Interviewer: What chemical problem does this pentapeptide repeat-containing protein from Staphylococcus pose for a nanobody?

Designer: The site lies largely on strands, where hydrophobic side chains sit among charged and polar ones. A binder has to cover the greasy parts without stranding a charge away from water. Every structure and outcome here is a prediction, with no measured affinity behind it.

Interviewer: Both chains are numbered sequentially, without an antibody scheme. The target is: MTSKADLSLSVFTNEHYKSIKYTNSTFRNAMYDDLEINKSYFKNCDFSEGIFKNVHTVSNTKLINCDFSSSIFVNINFFKTLMSKVNYSVTTFDDSQFNALTIEQTSFKDCSLRNVTFNDVVLKKVVFEKCGIRFM

The starting nanobody is: QVQLQESGGGLVQAGGSLRLSCAASGNTSGLLLMGWYRQAPGKEREFVAAINIYGNTIYADSVKGRFTISRDNAKNTVYLQMNSLKPEDTAVYYCASIGGGYWGQGTQVTVSS

The two are predicted to dock like this:
């Protein structure tokens, strides 16, 4: 488990991460390309102002009290991932999926959602505010 | 305050090349992650390419291998070299600061068949 790491501006490409754990860490302005993340844990992490392309979370990944604000997501698939107290304000999602997962105490404010699907998703105390939603 | 100004757009035949420039002025010290977006008529704006302050890059799949993003930090300028252009690349191209909220006004690229 890694705590208080500064991974700002890091680049993560072509990796399969399993059972990685970060707490109280920053990934601000990081770039992600072609990643699979499995059984991993992120708590109190700053993922803001980043770009996520072709990133898949697979089973038992948890995002708790994480900040993704002002980030861009292209072709992202969140599968069986717990999202609790996550900030998605001012984000853009393109061609992305939320599948078979729980989202709780989480905000999507001022978001642009283009060609995004929510399939078998449980929403508890989730806010959508001022979001542009497109299905094409 | 930051201002972004694109240039280099125009009309080009399919298979041709264009080089777009994006000059940044004002308080540019926070321009860590820069990108290009495009919007074709009747479509939503879409991501094209991004580059960080160290020169690391990400490309949309539709342009990978044909487009190259680069930057000159001393000139506060970001470039998009577009090769092997196709009619479907026709769009207004925008320069942007990812996370910073600054956008240029766009430059038109038209690719004729």

Each step modifies the incumbent, the best design so far. What does L32→K in CDR1 do?

Designer: Predicted affinity is higher. L32 only grazes target L9 and N29, whereas lysine lies against N29, perhaps suiting that polar neighbour. Binder I53 gains contact with target L9, while binder Y37 leaves target I72. K32 is carried forward.

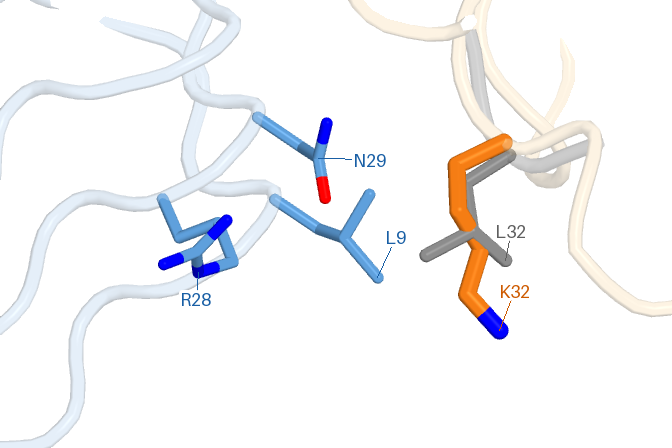
L32→K beside target L9, R28 and N29, with the old side chain gray, the new one orange and target residues blue. These views use one predicted model apiece and draw its polar contacts as dashes; the text counts only contacts that most of the models share.

Interviewer: And L33→F in CDR1 with A50→R in CDR2?

Designer: Computed binding goes down sharply, with no reliable docking. L33 rests on target M31, G50 and I51, and A50 is just within reach of M31 and I51. Two larger side chains may crowd this nonpolar patch.

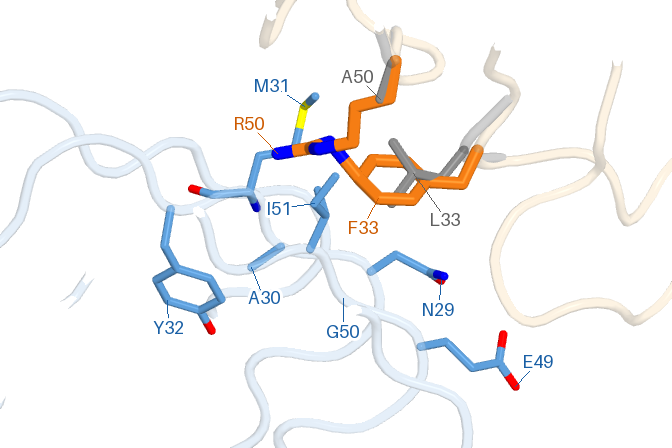
L33→F and A50→R overlaid on the incumbent's pose, near target M31, G50 and I51.

Interviewer: How about N56→Q and I58→K in CDR2?

Designer: The pair is far inferior by the score, and its placement is uncertain. N56 touches target V11, while I58 spans target M31, D33 and K53. Lysine might be repelled by K53, but neither substitution is isolated.

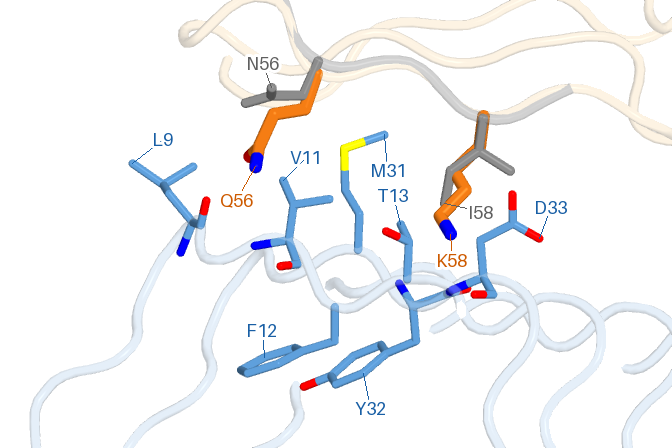
N56→Q and I58→K overlaid on the incumbent's pose, near target V11, M31 and D33.

Interviewer: What comes of L33→P with Y54→L in CDR2?

Designer: They are predicted to impair binding severely, leaving no trustworthy complex. Proline may distort CDR1 and give up leucine's hold on target M31, G50 and I51, though replacing Y54, which touches target L9, could also matter.

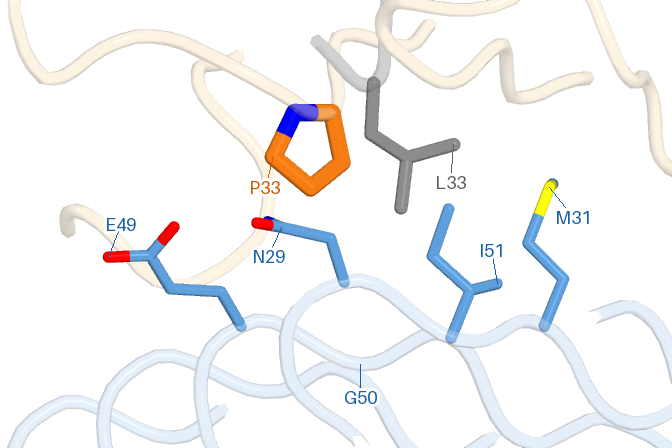
L33→P beside target M31, G50 and I51.

Interviewer: And N56→D with G99→S in CDR3?

Designer: Predicted affinity is much lower, with no dependable pose. Aspartate would put a charge beside target V11, and serine adds a side chain where glycine skims target E49 and S70. This step cannot separate those effects.

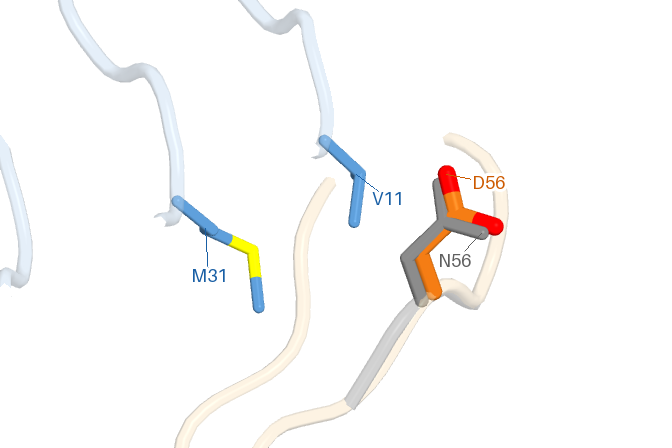
N56→D beside target V11 and M31.

Interviewer: What about I98→E in CDR3?

Designer: It is predicted to diminish binding greatly, and the docking becomes uncertain. I98 lies loosely by target E49, G50, I51 and I72. An acid probably suffers there, between hydrophobic residues and another acid.

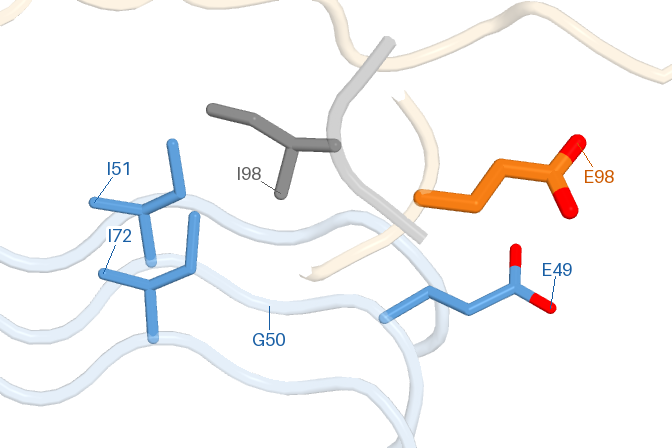
I98→E near target E49, G50, I51 and I72.

Interviewer: Suppose N56→D comes with Y59→S in CDR2?

Designer: Computed binding is essentially unchanged, so the incumbent stays. D56 still touches target V11, and S59 keeps the hydrogen bond to target K53, which uses the binder's backbone. Binder N52 and D61 gain hydrogen bonds to target L9's backbone and N54 respectively, while binder I58 trades K53 for target I51. Aspartate is tolerated here, casting suspicion on the earlier G99→S.

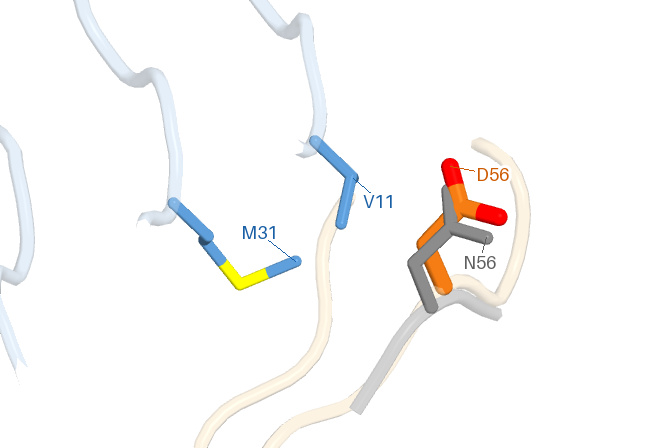
N56→D with target V11 and M31.

Interviewer: And Y59→E alone?

Designer: That is inferior by the score. The backbone hydrogen bond disappears, and glutamate hardly reaches target K53. An opposite charge nearby apparently does not replace a well-placed bond.

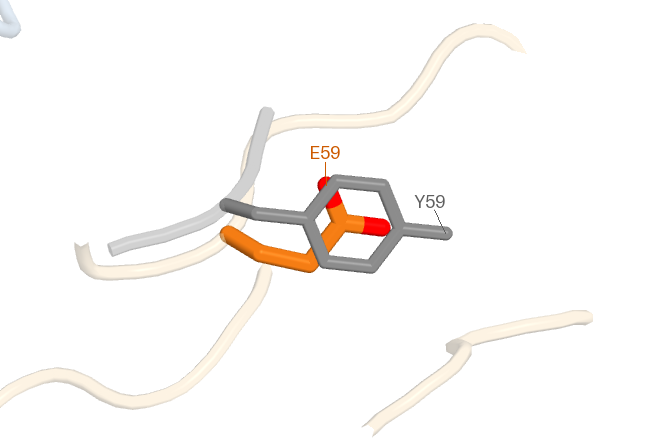
Y59→E, with no target residue close enough to draw.

Interviewer: What follows from I53→L and N56→G in CDR2?

Designer: Computed binding goes down a long way. The two positions loosen their grip on target L9 and V11 respectively. Binder N52 gains a hydrogen bond to L9's backbone and binder I58 reaches target Y32, but these seemingly cannot compensate.

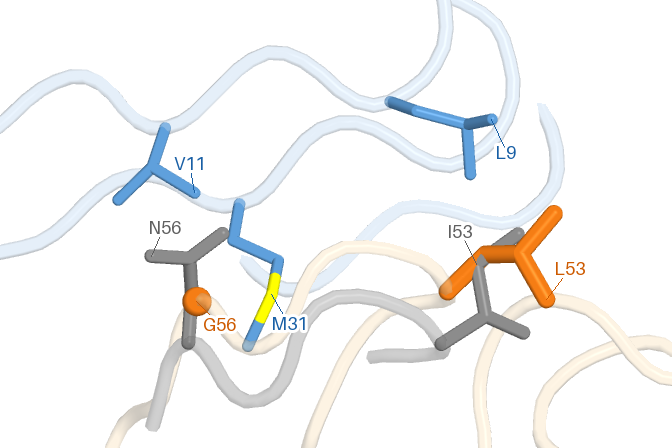
I53→L and N56→G near target L9, V11 and M31.

Interviewer: And I53→V?

Designer: Predicted affinity holds about level, and I53 stays. Valine still meets target L9, so the smaller beta-branched side chain seems sufficient.

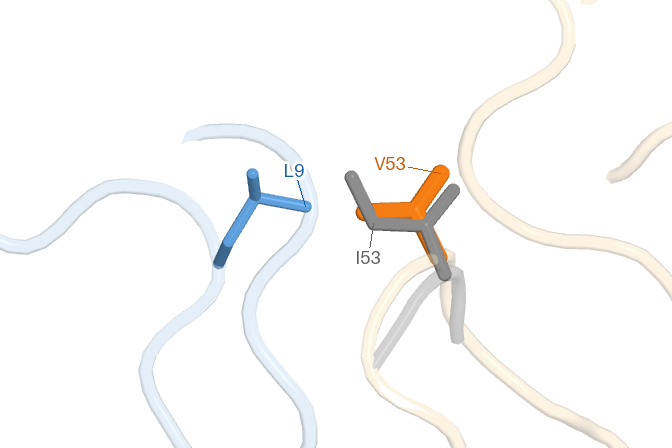
I53→V beside target L9.

Interviewer: How do L33→I and A50→V fare?

Designer: They are predicted to boost binding, and both join the incumbent. Position 33 shifts from target M31, G50 and I51 toward N29, while V50 settles against I51, which alanine only brushed. Binder K32 reaches target L9, and binder Y37 regains target I72. Modest nonpolar bulk may fit where phenylalanine and arginine did not, though the credit belongs to the pair.

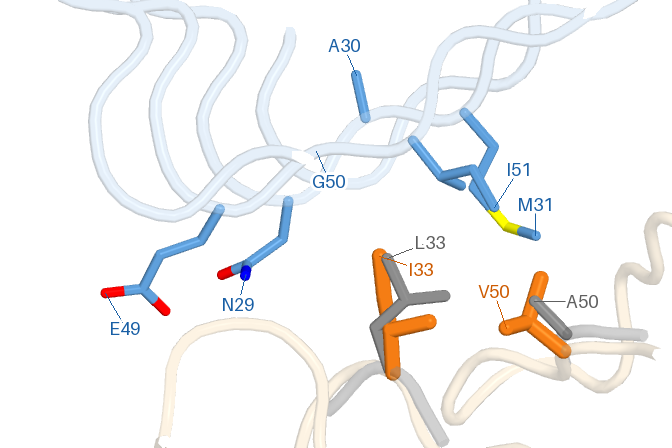
L33→I and A50→V near target N29, M31 and I51.

Interviewer: What about Y54→L with G101→Q in CDR3?

Designer: The score shows little difference, so neither is kept. L54 maintains contact with target L9, and Q101 finds target V90, while binder K32 loses L9. Leucine's acceptability here points toward proline as the problem in the earlier L33→P pair.

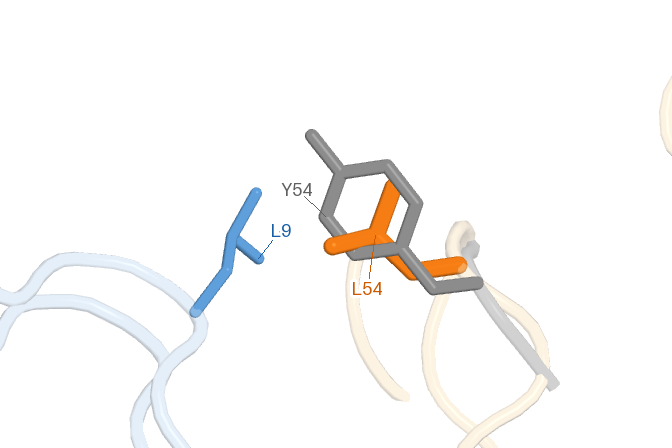
Y54→L beside target L9.

Interviewer: And Y59→H with G99→Y?

Designer: Predicted affinity is far lower, without a credible docking. Tyrosine may be too large beside target E49 and S70, or histidine may disturb the backbone bond to target K53.

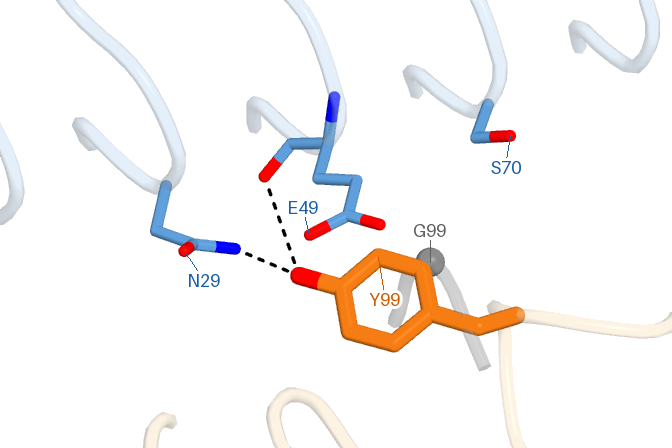
G99→Y near target N29, E49 and S70.

Interviewer: What happens with T57→L in CDR2 and G99→N?

Designer: The pair is predicted to impair binding strongly. Position 57 remains marginal to target M31, N99 meets target E49, and binder I98 gains target I51. Those contacts do not explain the loss. Each variant replacing G99 fares badly, suggesting the loop needs glycine's flexibility, but each carries another substitution.

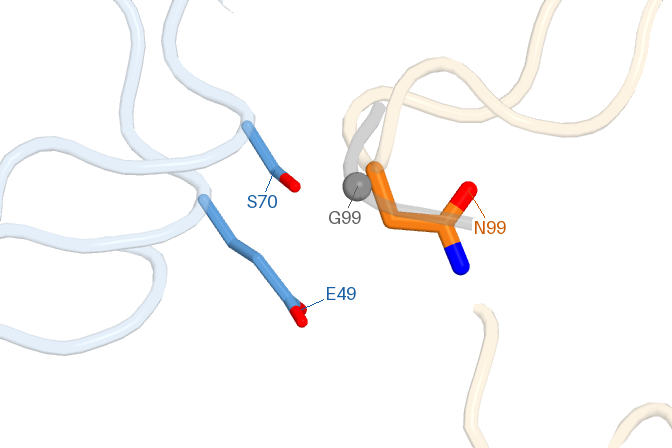
G99→N beside target E49 and S70.

Interviewer: And I98→L?

Designer: Computed binding goes down. Both isomers touch target I72, so the contacts offer no explanation. Branching next to the backbone may matter.

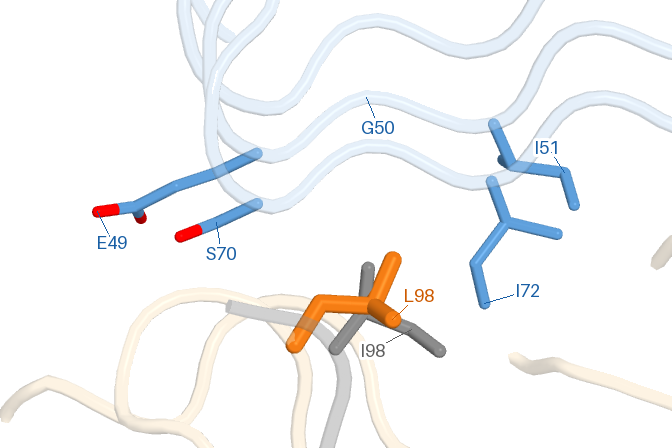
I98→L near target G50, I51 and I72.

Interviewer: What about I98→V with G100→P in CDR3?

Designer: The pair is superior by the score and is carried forward. V98 keeps target I72 and adds G50. P100 makes no lasting target contact but may stiffen the loop. In the framework, binder R45 gains a salt bridge to target D94, and binder F47 reaches target K53. Neither substitution can be credited alone.

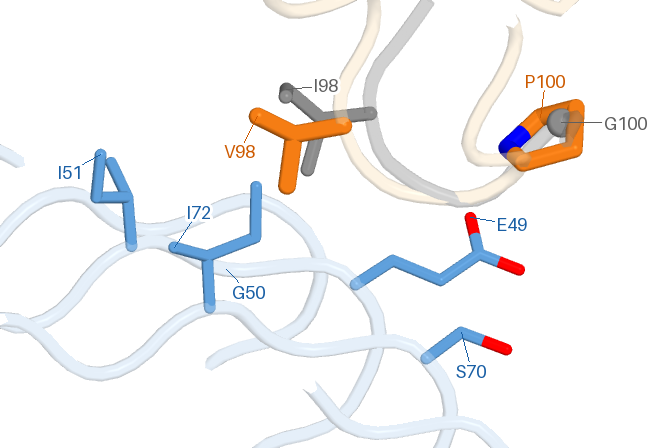
I98→V and G100→P near target G50, I51 and I72.

Interviewer: And I58→H?

Designer: It is predicted to diminish binding drastically, with no convincing pose. A polar ring probably cannot reproduce isoleucine's fit across target M31, D33 and K53, consistent with the earlier loss involving lysine.

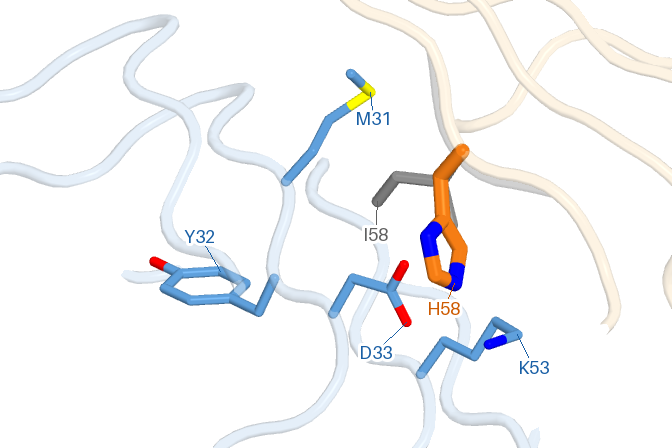
I58→H overlaid on the incumbent's pose, near target M31, D33 and K53.

Interviewer: Which design comes out best?

Designer: The one carrying L32→K, L33→I, A50→V, I98→V and G100→P. Its predicted affinity is far higher than the start's, and its modelled interface is confident. Its sequence is: QVQLQESGGGLVQAGGSLRLSCAASGNTSGLKIMGWYRQAPGKEREFVAVINIYGNTIYADSVKGRFTISRDNAKNTVYLQMNSLKPEDTAVYYCASVGPGYWGQGTQVTVSS

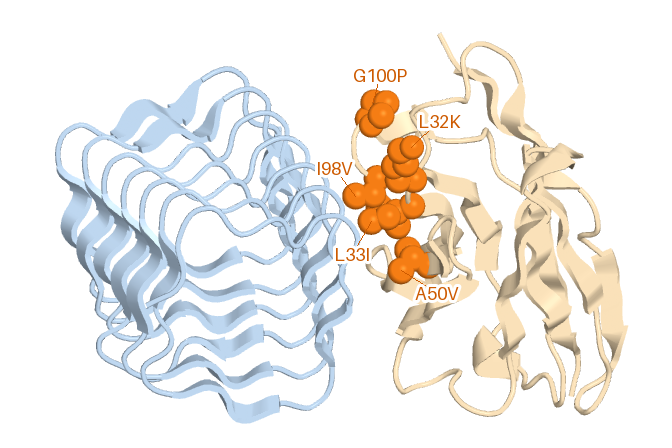
The whole final complex, with the target pale blue, the binder pale orange and side chains that differ from the start as orange spheres.

Interviewer: So what does this target want from a binder?

Designer: The predictions favor compact, branched hydrophobic side chains over target M31, G50, I51 and I72, supplied by binder I33, V50, I58 and V98, with framework aromatics Y37 and F47 alongside. Toward the edge, they favor binder K32 by target N29, and hydrophobic residues at binder 53 and 54 near target L9.

Among polar contacts, they favor keeping binder 59's backbone bond and binder D61's salt bridge to target K53, plus binder R45's bridge to target D94. They disfavor glutamate at binder 59 or 98, leucine at 98 and histidine at 58. Less certainly, because the evidence comes from paired substitutions, they argue against bulk at 33 and 50, proline at 33, glycine at 56, lysine at 58 and replacing G99.